A nanobody against a ProQ/FinO family protein

The target was a ProQ/FinO family protein from Ancylobacter, or possibly one domain of it.

Target sequence: MNAVETPVEKWRQRKTRAEATRELLVQRFPRCFMPKGQPKLPLQKGIRQAIRAVAPEISARRLHEALSDYVHGRTYLRAMTAGAARIDLDGWPDGIVSEDEAREARVRLRRADRNAARKGADHGHRDAA

Starting nanobody sequence: QVQLVESGGGLVQAGGSLTLSCVASGRTSSIKAMGWFRQAPGKEREFVAAIKLKTGLTNYADSVKGRFTISRDDAKNTVYLQMNSLKPEETAVYYCAAMTRLPSPSDEEGYDYWGQGTQVTVSS

The site lay mostly in loops, taking in the target's Pro30, Arg31, Met34, Asp88 and Asp90 through Pro93, along with Asp94 on a strand. At the start, side chains from all three of the binder's CDR loops, including Ala33 in CDR1, rested against the target's Trp92. Numbering runs sequentially along each chain and follows no antibody scheme.

All structures and binding outcomes here were predicted computationally, not measured. Each mutant was made from the best design so far, called the reference, and compared with it. Edits always refer to the binder.

We begin with A50F, in CDR2, where Ala50 packed against the target's Trp92. Predicted affinity was far lower than the reference's. The model found no reliable pose, perhaps because a phenyl ring could not fit where a methyl group had been.

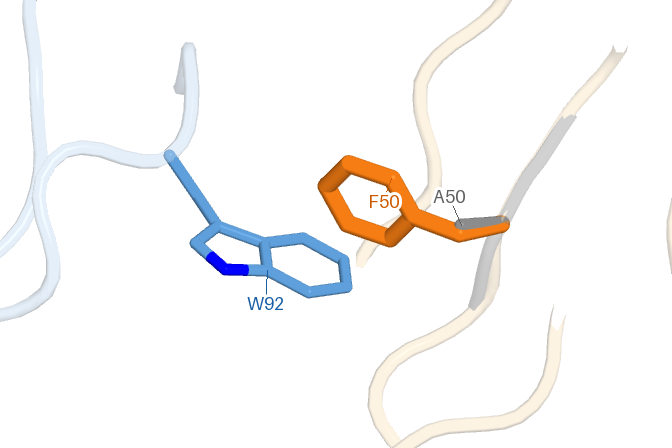
A50F laid onto the earlier design's pose beside Trp92, with the old side chain gray, the new one orange and the target blue. Each close-up shows one of several predicted models, with close polar atoms joined by dashes; the description keeps to bonds found in a majority of the models.

Next came I51M in CDR2 and S104R in CDR3, both at residues that only grazed the target's Trp92. According to the model, the pair likely enhanced binding, and it became the reference. Met51 still only grazed the ring, while Arg104 also brushed the target's Leu41 and Gly91. Arginine's reach may have helped, but such light contacts explained little.

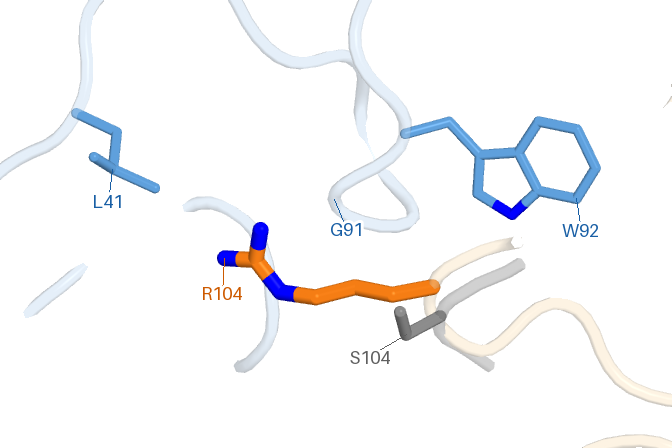
S104R with the target's Leu41, Gly91 and Trp92.

P103S changed a CDR3 proline whose backbone hydrogen-bonded to the target's Trp92. With serine in place, the binder was predicted to bind more tightly, and the edit was kept. Ser103 retained that bond, and both packed against and hydrogen-bonded to the target's Arg31. The binder's Arg104 also settled against Arg31 and gained a backbone-to-backbone bond with the target's Asp90. In exchange, the binder's Met99 and Leu102 stopped packing on Trp92, and its Asn59 lost a bond to the target's Pro93 backbone. Serine probably supplied a useful hydroxyl and let the loop resettle.

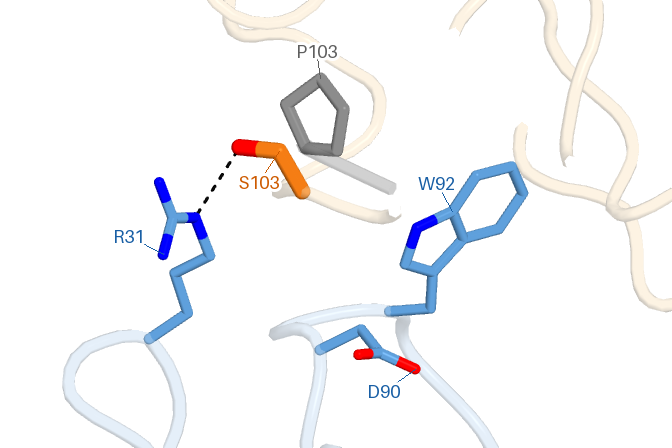
P103S with the target's Arg31, Asp90 and Trp92.

A50P returned to the alanine lying against the target's Trp92. This mutant's predicted affinity fell far below the reference's. Pro50 still packed on the ring, but the binder's Leu57 no longer did, and its Arg104 lost the backbone bond to Asp90. Proline is rigid and lacks an amide hydrogen, so it may have distorted the backbone.

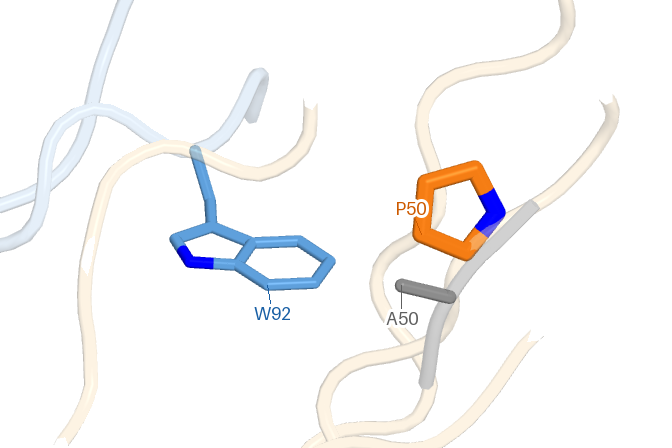
A50P with the target's Trp92.

L57F replaced a CDR2 leucine that packed on the target's Trp92 and Asp94. By the model's account, it likely diminished binding greatly. Phe57 kept only the contact with Asp94, suggesting that a flat ring fitted beside the tryptophan less well than branched leucine.

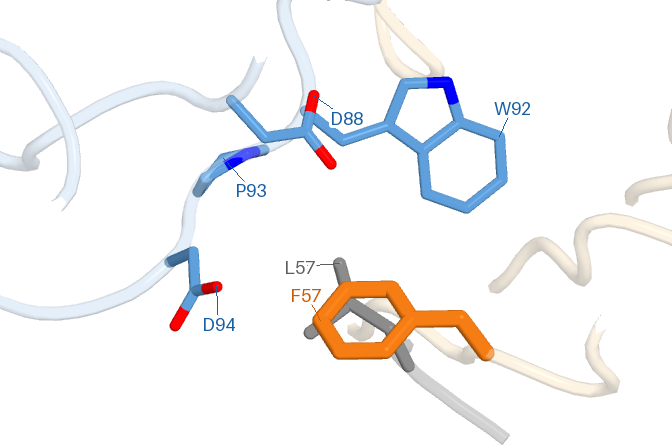
L57F with the target's Asp88, Trp92, Pro93 and Asp94.

The next mutant combined L57I, S103L and R104Y. Leu57 lay on the target's Trp92 and Asp94, Ser103 bonded to Arg31 and Trp92, and Arg104 bonded to Asp90 and packed on Arg31 despite their like charges. Once these edits were made, the binder was expected to bind far more loosely. No dependable pose emerged. Losing the serine hydroxyl may have mattered, though the three edits could not be separated.

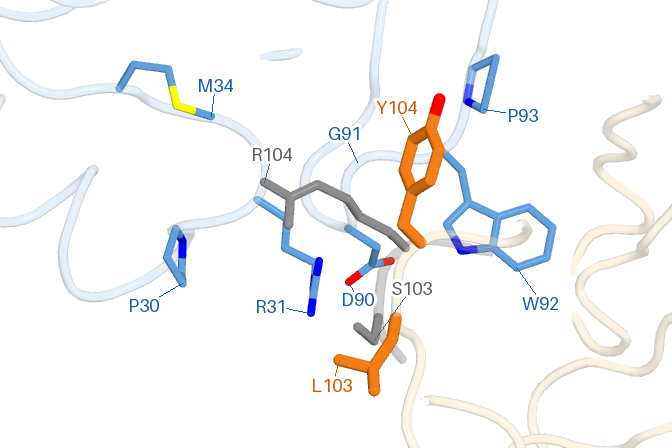
R104Y and S103L with target residues including Arg31, Asp90 and Trp92.

A50Y came with K52R. Both original residues packed on the target's Trp92, and Lys52, in CDR2, also formed salt bridges with Asp88 and Asp90. Computed affinity was much lower, and the model could not place the binder with confidence. Arginine preserved the charge, but tyrosine plausibly crowded position 50, as phenylalanine may have done.

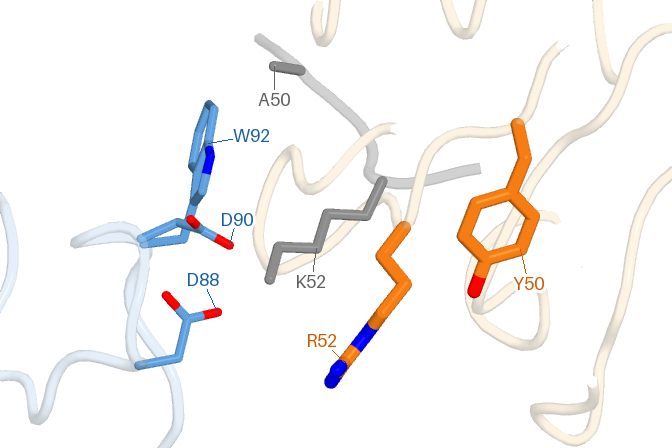
K52R and A50Y with the target's Asp88, Asp90 and Trp92.

Then came M51F, N59G and G110A. Met51 grazed the target's Trp92, Asn59 in CDR2 packed on Trp92 and Pro93, and Gly110 in CDR3 had no lasting contact. The model indicated that the trio likely strengthened binding, and all three were carried forward. Phe51 and Gly59 touched the target only lightly and Ala110 still had no lasting contact, yet the binder's Arg104 gained a hydrogen bond to the target's Pro30 backbone. The benefit may have been indirect, through loop shape, and no single edit could be credited.

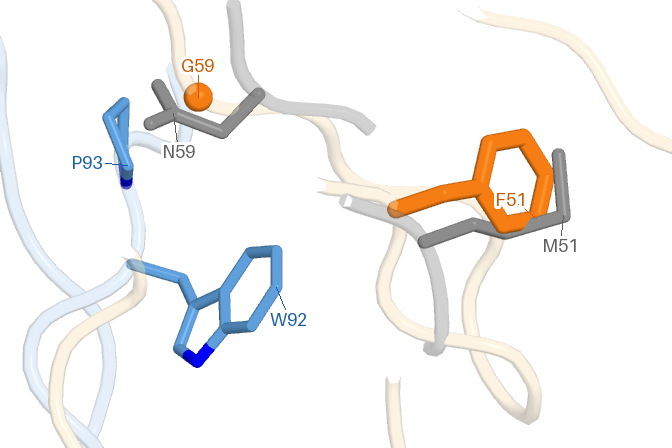
N59G and M51F with the target's Trp92 and Pro93.

F51S, K52I and L57I altered three residues near the target's Trp92: the lightly touching phenylalanine, the salt-bridging lysine and the leucine that also met Asp94. With them, the binder was predicted to hold on far more weakly. It had no reliable pose. Isoleucine at 52 could not pair with the target's two aspartates, a likely contributor.

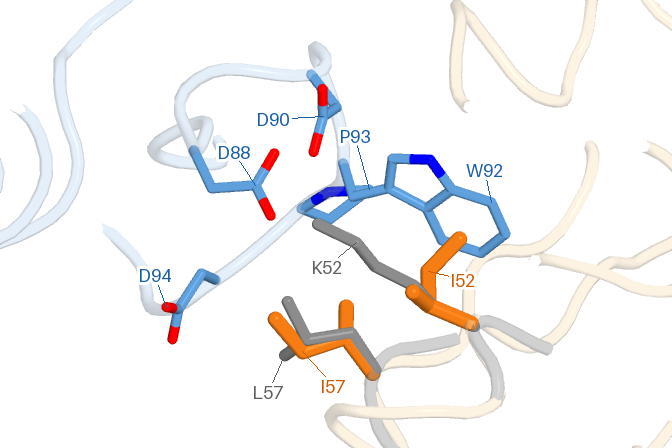
K52I and L57I laid onto the earlier design's pose, with target residues including Asp88, Asp90, Trp92 and Asp94.

A50P, F51W and G59S were tried together. Ala50 packed on the target's Trp92, Phe51 grazed it, and Gly59 grazed both it and Pro93. Predicted affinity dropped far below the reference's. Positions 50 and 51 kept their contacts and Ser59 now packed on Pro93, so the contacts did not explain the loss. Proline was a suspect, having fared badly alone.

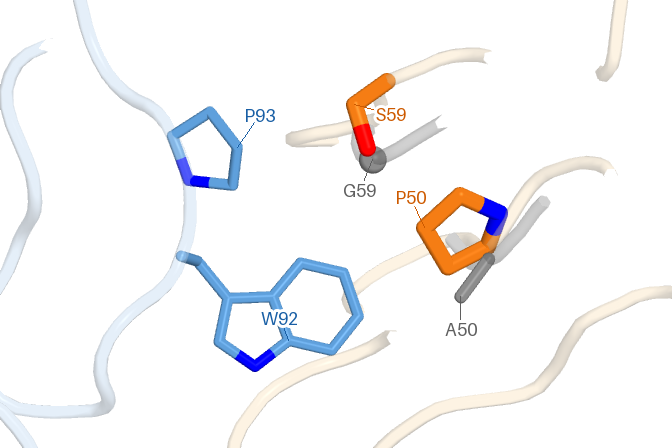
A50P and G59S with the target's Trp92 and Pro93.

K52S, L102F and P105V changed the salt-bridging lysine and two CDR3 residues, Leu102 on the target's Asp90 and Pro105 on its Trp92. From the modelling, they likely weakened binding severely. No convincing pose was found. The lost charge and the lost proline ring were both plausible causes.

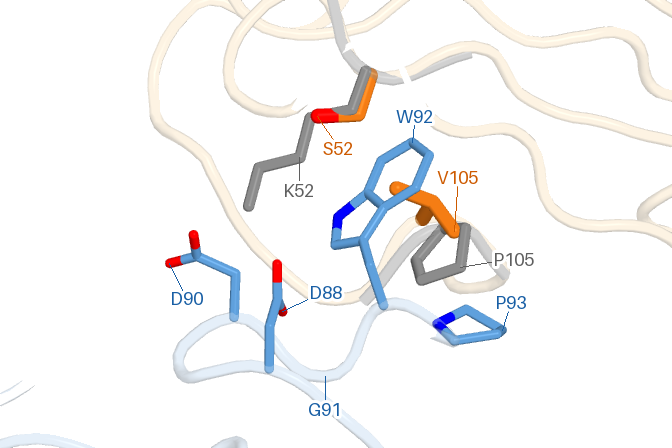
P105V and K52S laid onto the earlier design's pose, with target residues including Asp88, Asp90 and Trp92.

In T58E, G59I and P105E, the CDR2 residues Thr58 and Gly59 had only brushed the target's Trp92 and Pro93, while Pro105 had packed on Trp92. So edited, the binder was expected to bind much more loosely, and its placement was uncertain. Two new negative charges may have suited this aspartate-rich patch poorly.

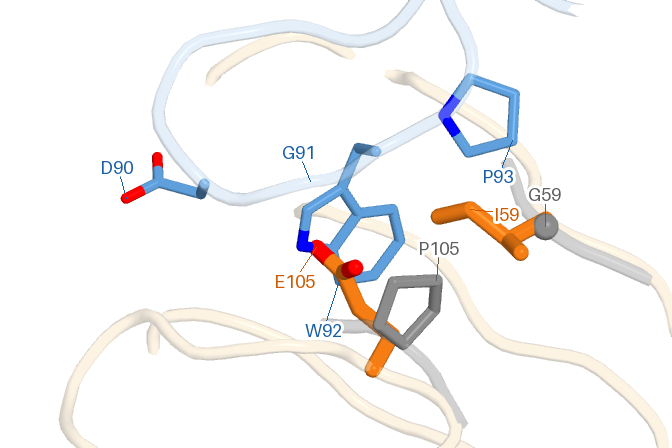
P105E and G59I laid onto the earlier design's pose, with the target's Asp90, Gly91, Trp92 and Pro93.

R104Q and P105V replaced the arginine that engaged the target's Pro30, Arg31 and Asp90, and the proline on its Trp92. Modelled affinity was far lower, with no trustworthy pose. Glutamine is shorter and uncharged, and valine restrains the backbone less than proline, so either could have unsettled CDR3.

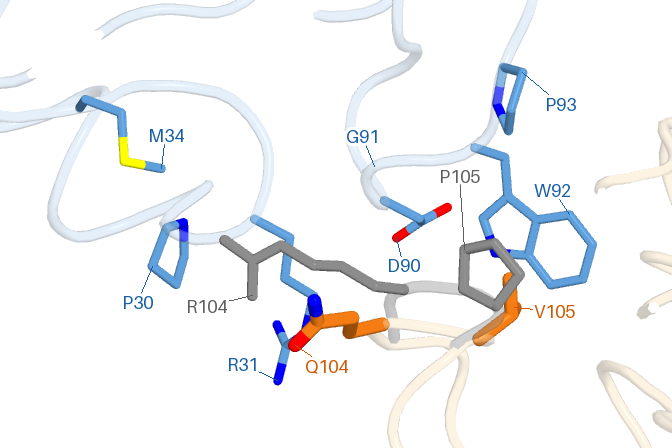
R104Q and P105V laid onto the earlier design's pose, with target residues including Pro30, Arg31, Asp90 and Trp92.

F51S and S103W changed the phenylalanine grazing the target's Trp92 and the serine bonded to its Arg31. The model suggested that they likely reduced binding sharply. Ser51 still grazed the ring. Trp103 kept the packing on Arg31 and the backbone bond to Trp92, but lost the hydrogen bond to Arg31. That bond may have mattered, although serine at 51 could also have weakened the nanobody's own packing.

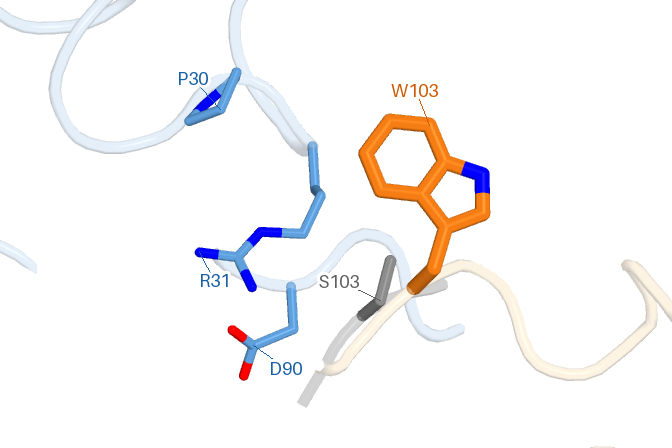
S103W with the target's Pro30, Arg31 and Asp90.

F51I restored the starting residue at that lightly touching position, while R104V replaced the arginine bonded to the target's Pro30 and Asp90. With both in place, the binder was predicted to bind far less tightly. Ile51 grazed Trp92, and Val104 kept the Arg31 packing and the backbone bond to Asp90. However, the Pro30 bond disappeared, presumably because valine has no side-chain donor, and the binder's Leu57 came off Trp92. Either edit could have contributed.

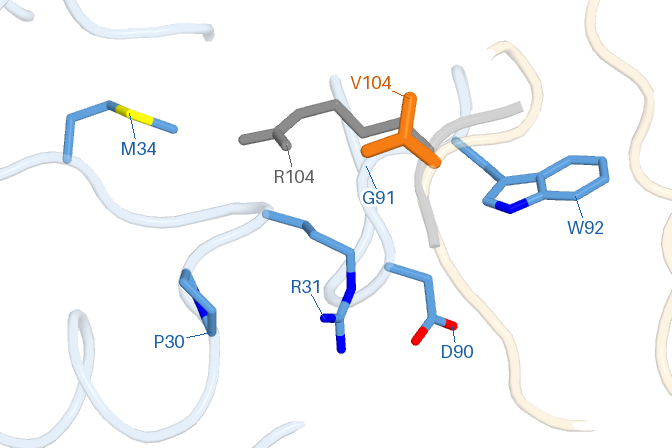
R104V with target residues including Pro30, Arg31 and Asp90.

K52Y, G59L and P105I replaced the lysine paired with the target's aspartates, the glycine near its Pro93 and the proline on its Trp92. Predicted affinity was much lower than the reference's, and no reliable pose emerged. Lost salt bridges and added bulk around the tryptophan were both possible reasons.

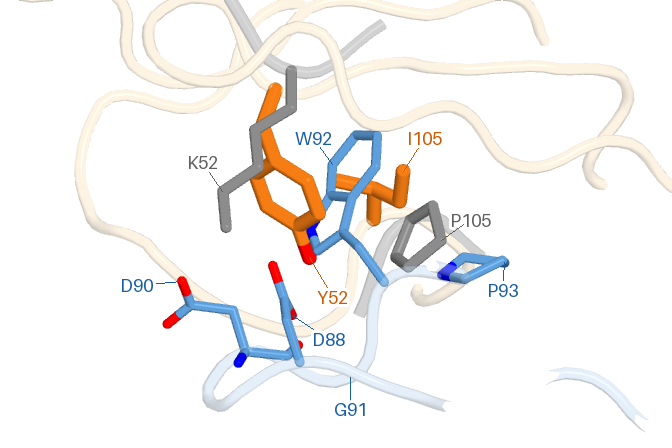
K52Y and P105I laid onto the earlier design's pose, with target residues including Asp88, Asp90 and Trp92.

The best design overall was therefore the reference established by M51F, N59G and G110A. It differed from the start by I51F, N59G, P103S, S104R and G110A, had a confidently modelled interface, and was predicted to bind far better.

Final sequence: QVQLVESGGGLVQAGGSLTLSCVASGRTSSIKAMGWFRQAPGKEREFVAAFKLKTGLTGYADSVKGRFTISRDDAKNTVYLQMNSLKPEETAVYYCAAMTRLSRPSDEEAYDYWGQGTQVTVSS

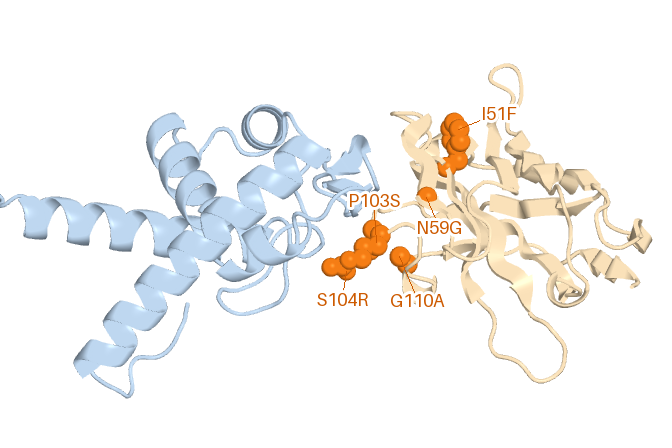
The final complex, with the target pale blue, the binder pale orange and the side chains that differ from the start as orange spheres.

What the predictions favored, then, was a snug surround for the target's Trp92, built from the binder's Ala33, Ala50, Lys52, Leu57 and Pro105. Lys52 also supplied positive charge to the target's Asp88 and Asp90, with the binder's Leu102 packing on the latter. Near the target's Arg31 and Pro30, the predictions favored a small hydrogen-bonding serine at 103 and a long arginine at 104. Phe51, Gly59 and Ala110 accompanied a gain but had little or no direct contact.

The predictions argued against aromatic rings or proline at 50 and phenylalanine at 57. Every mutant that replaced Lys52, Ser103, Arg104 or Pro105 also scored far worse, though always alongside other edits, so the case for keeping each of those is less direct.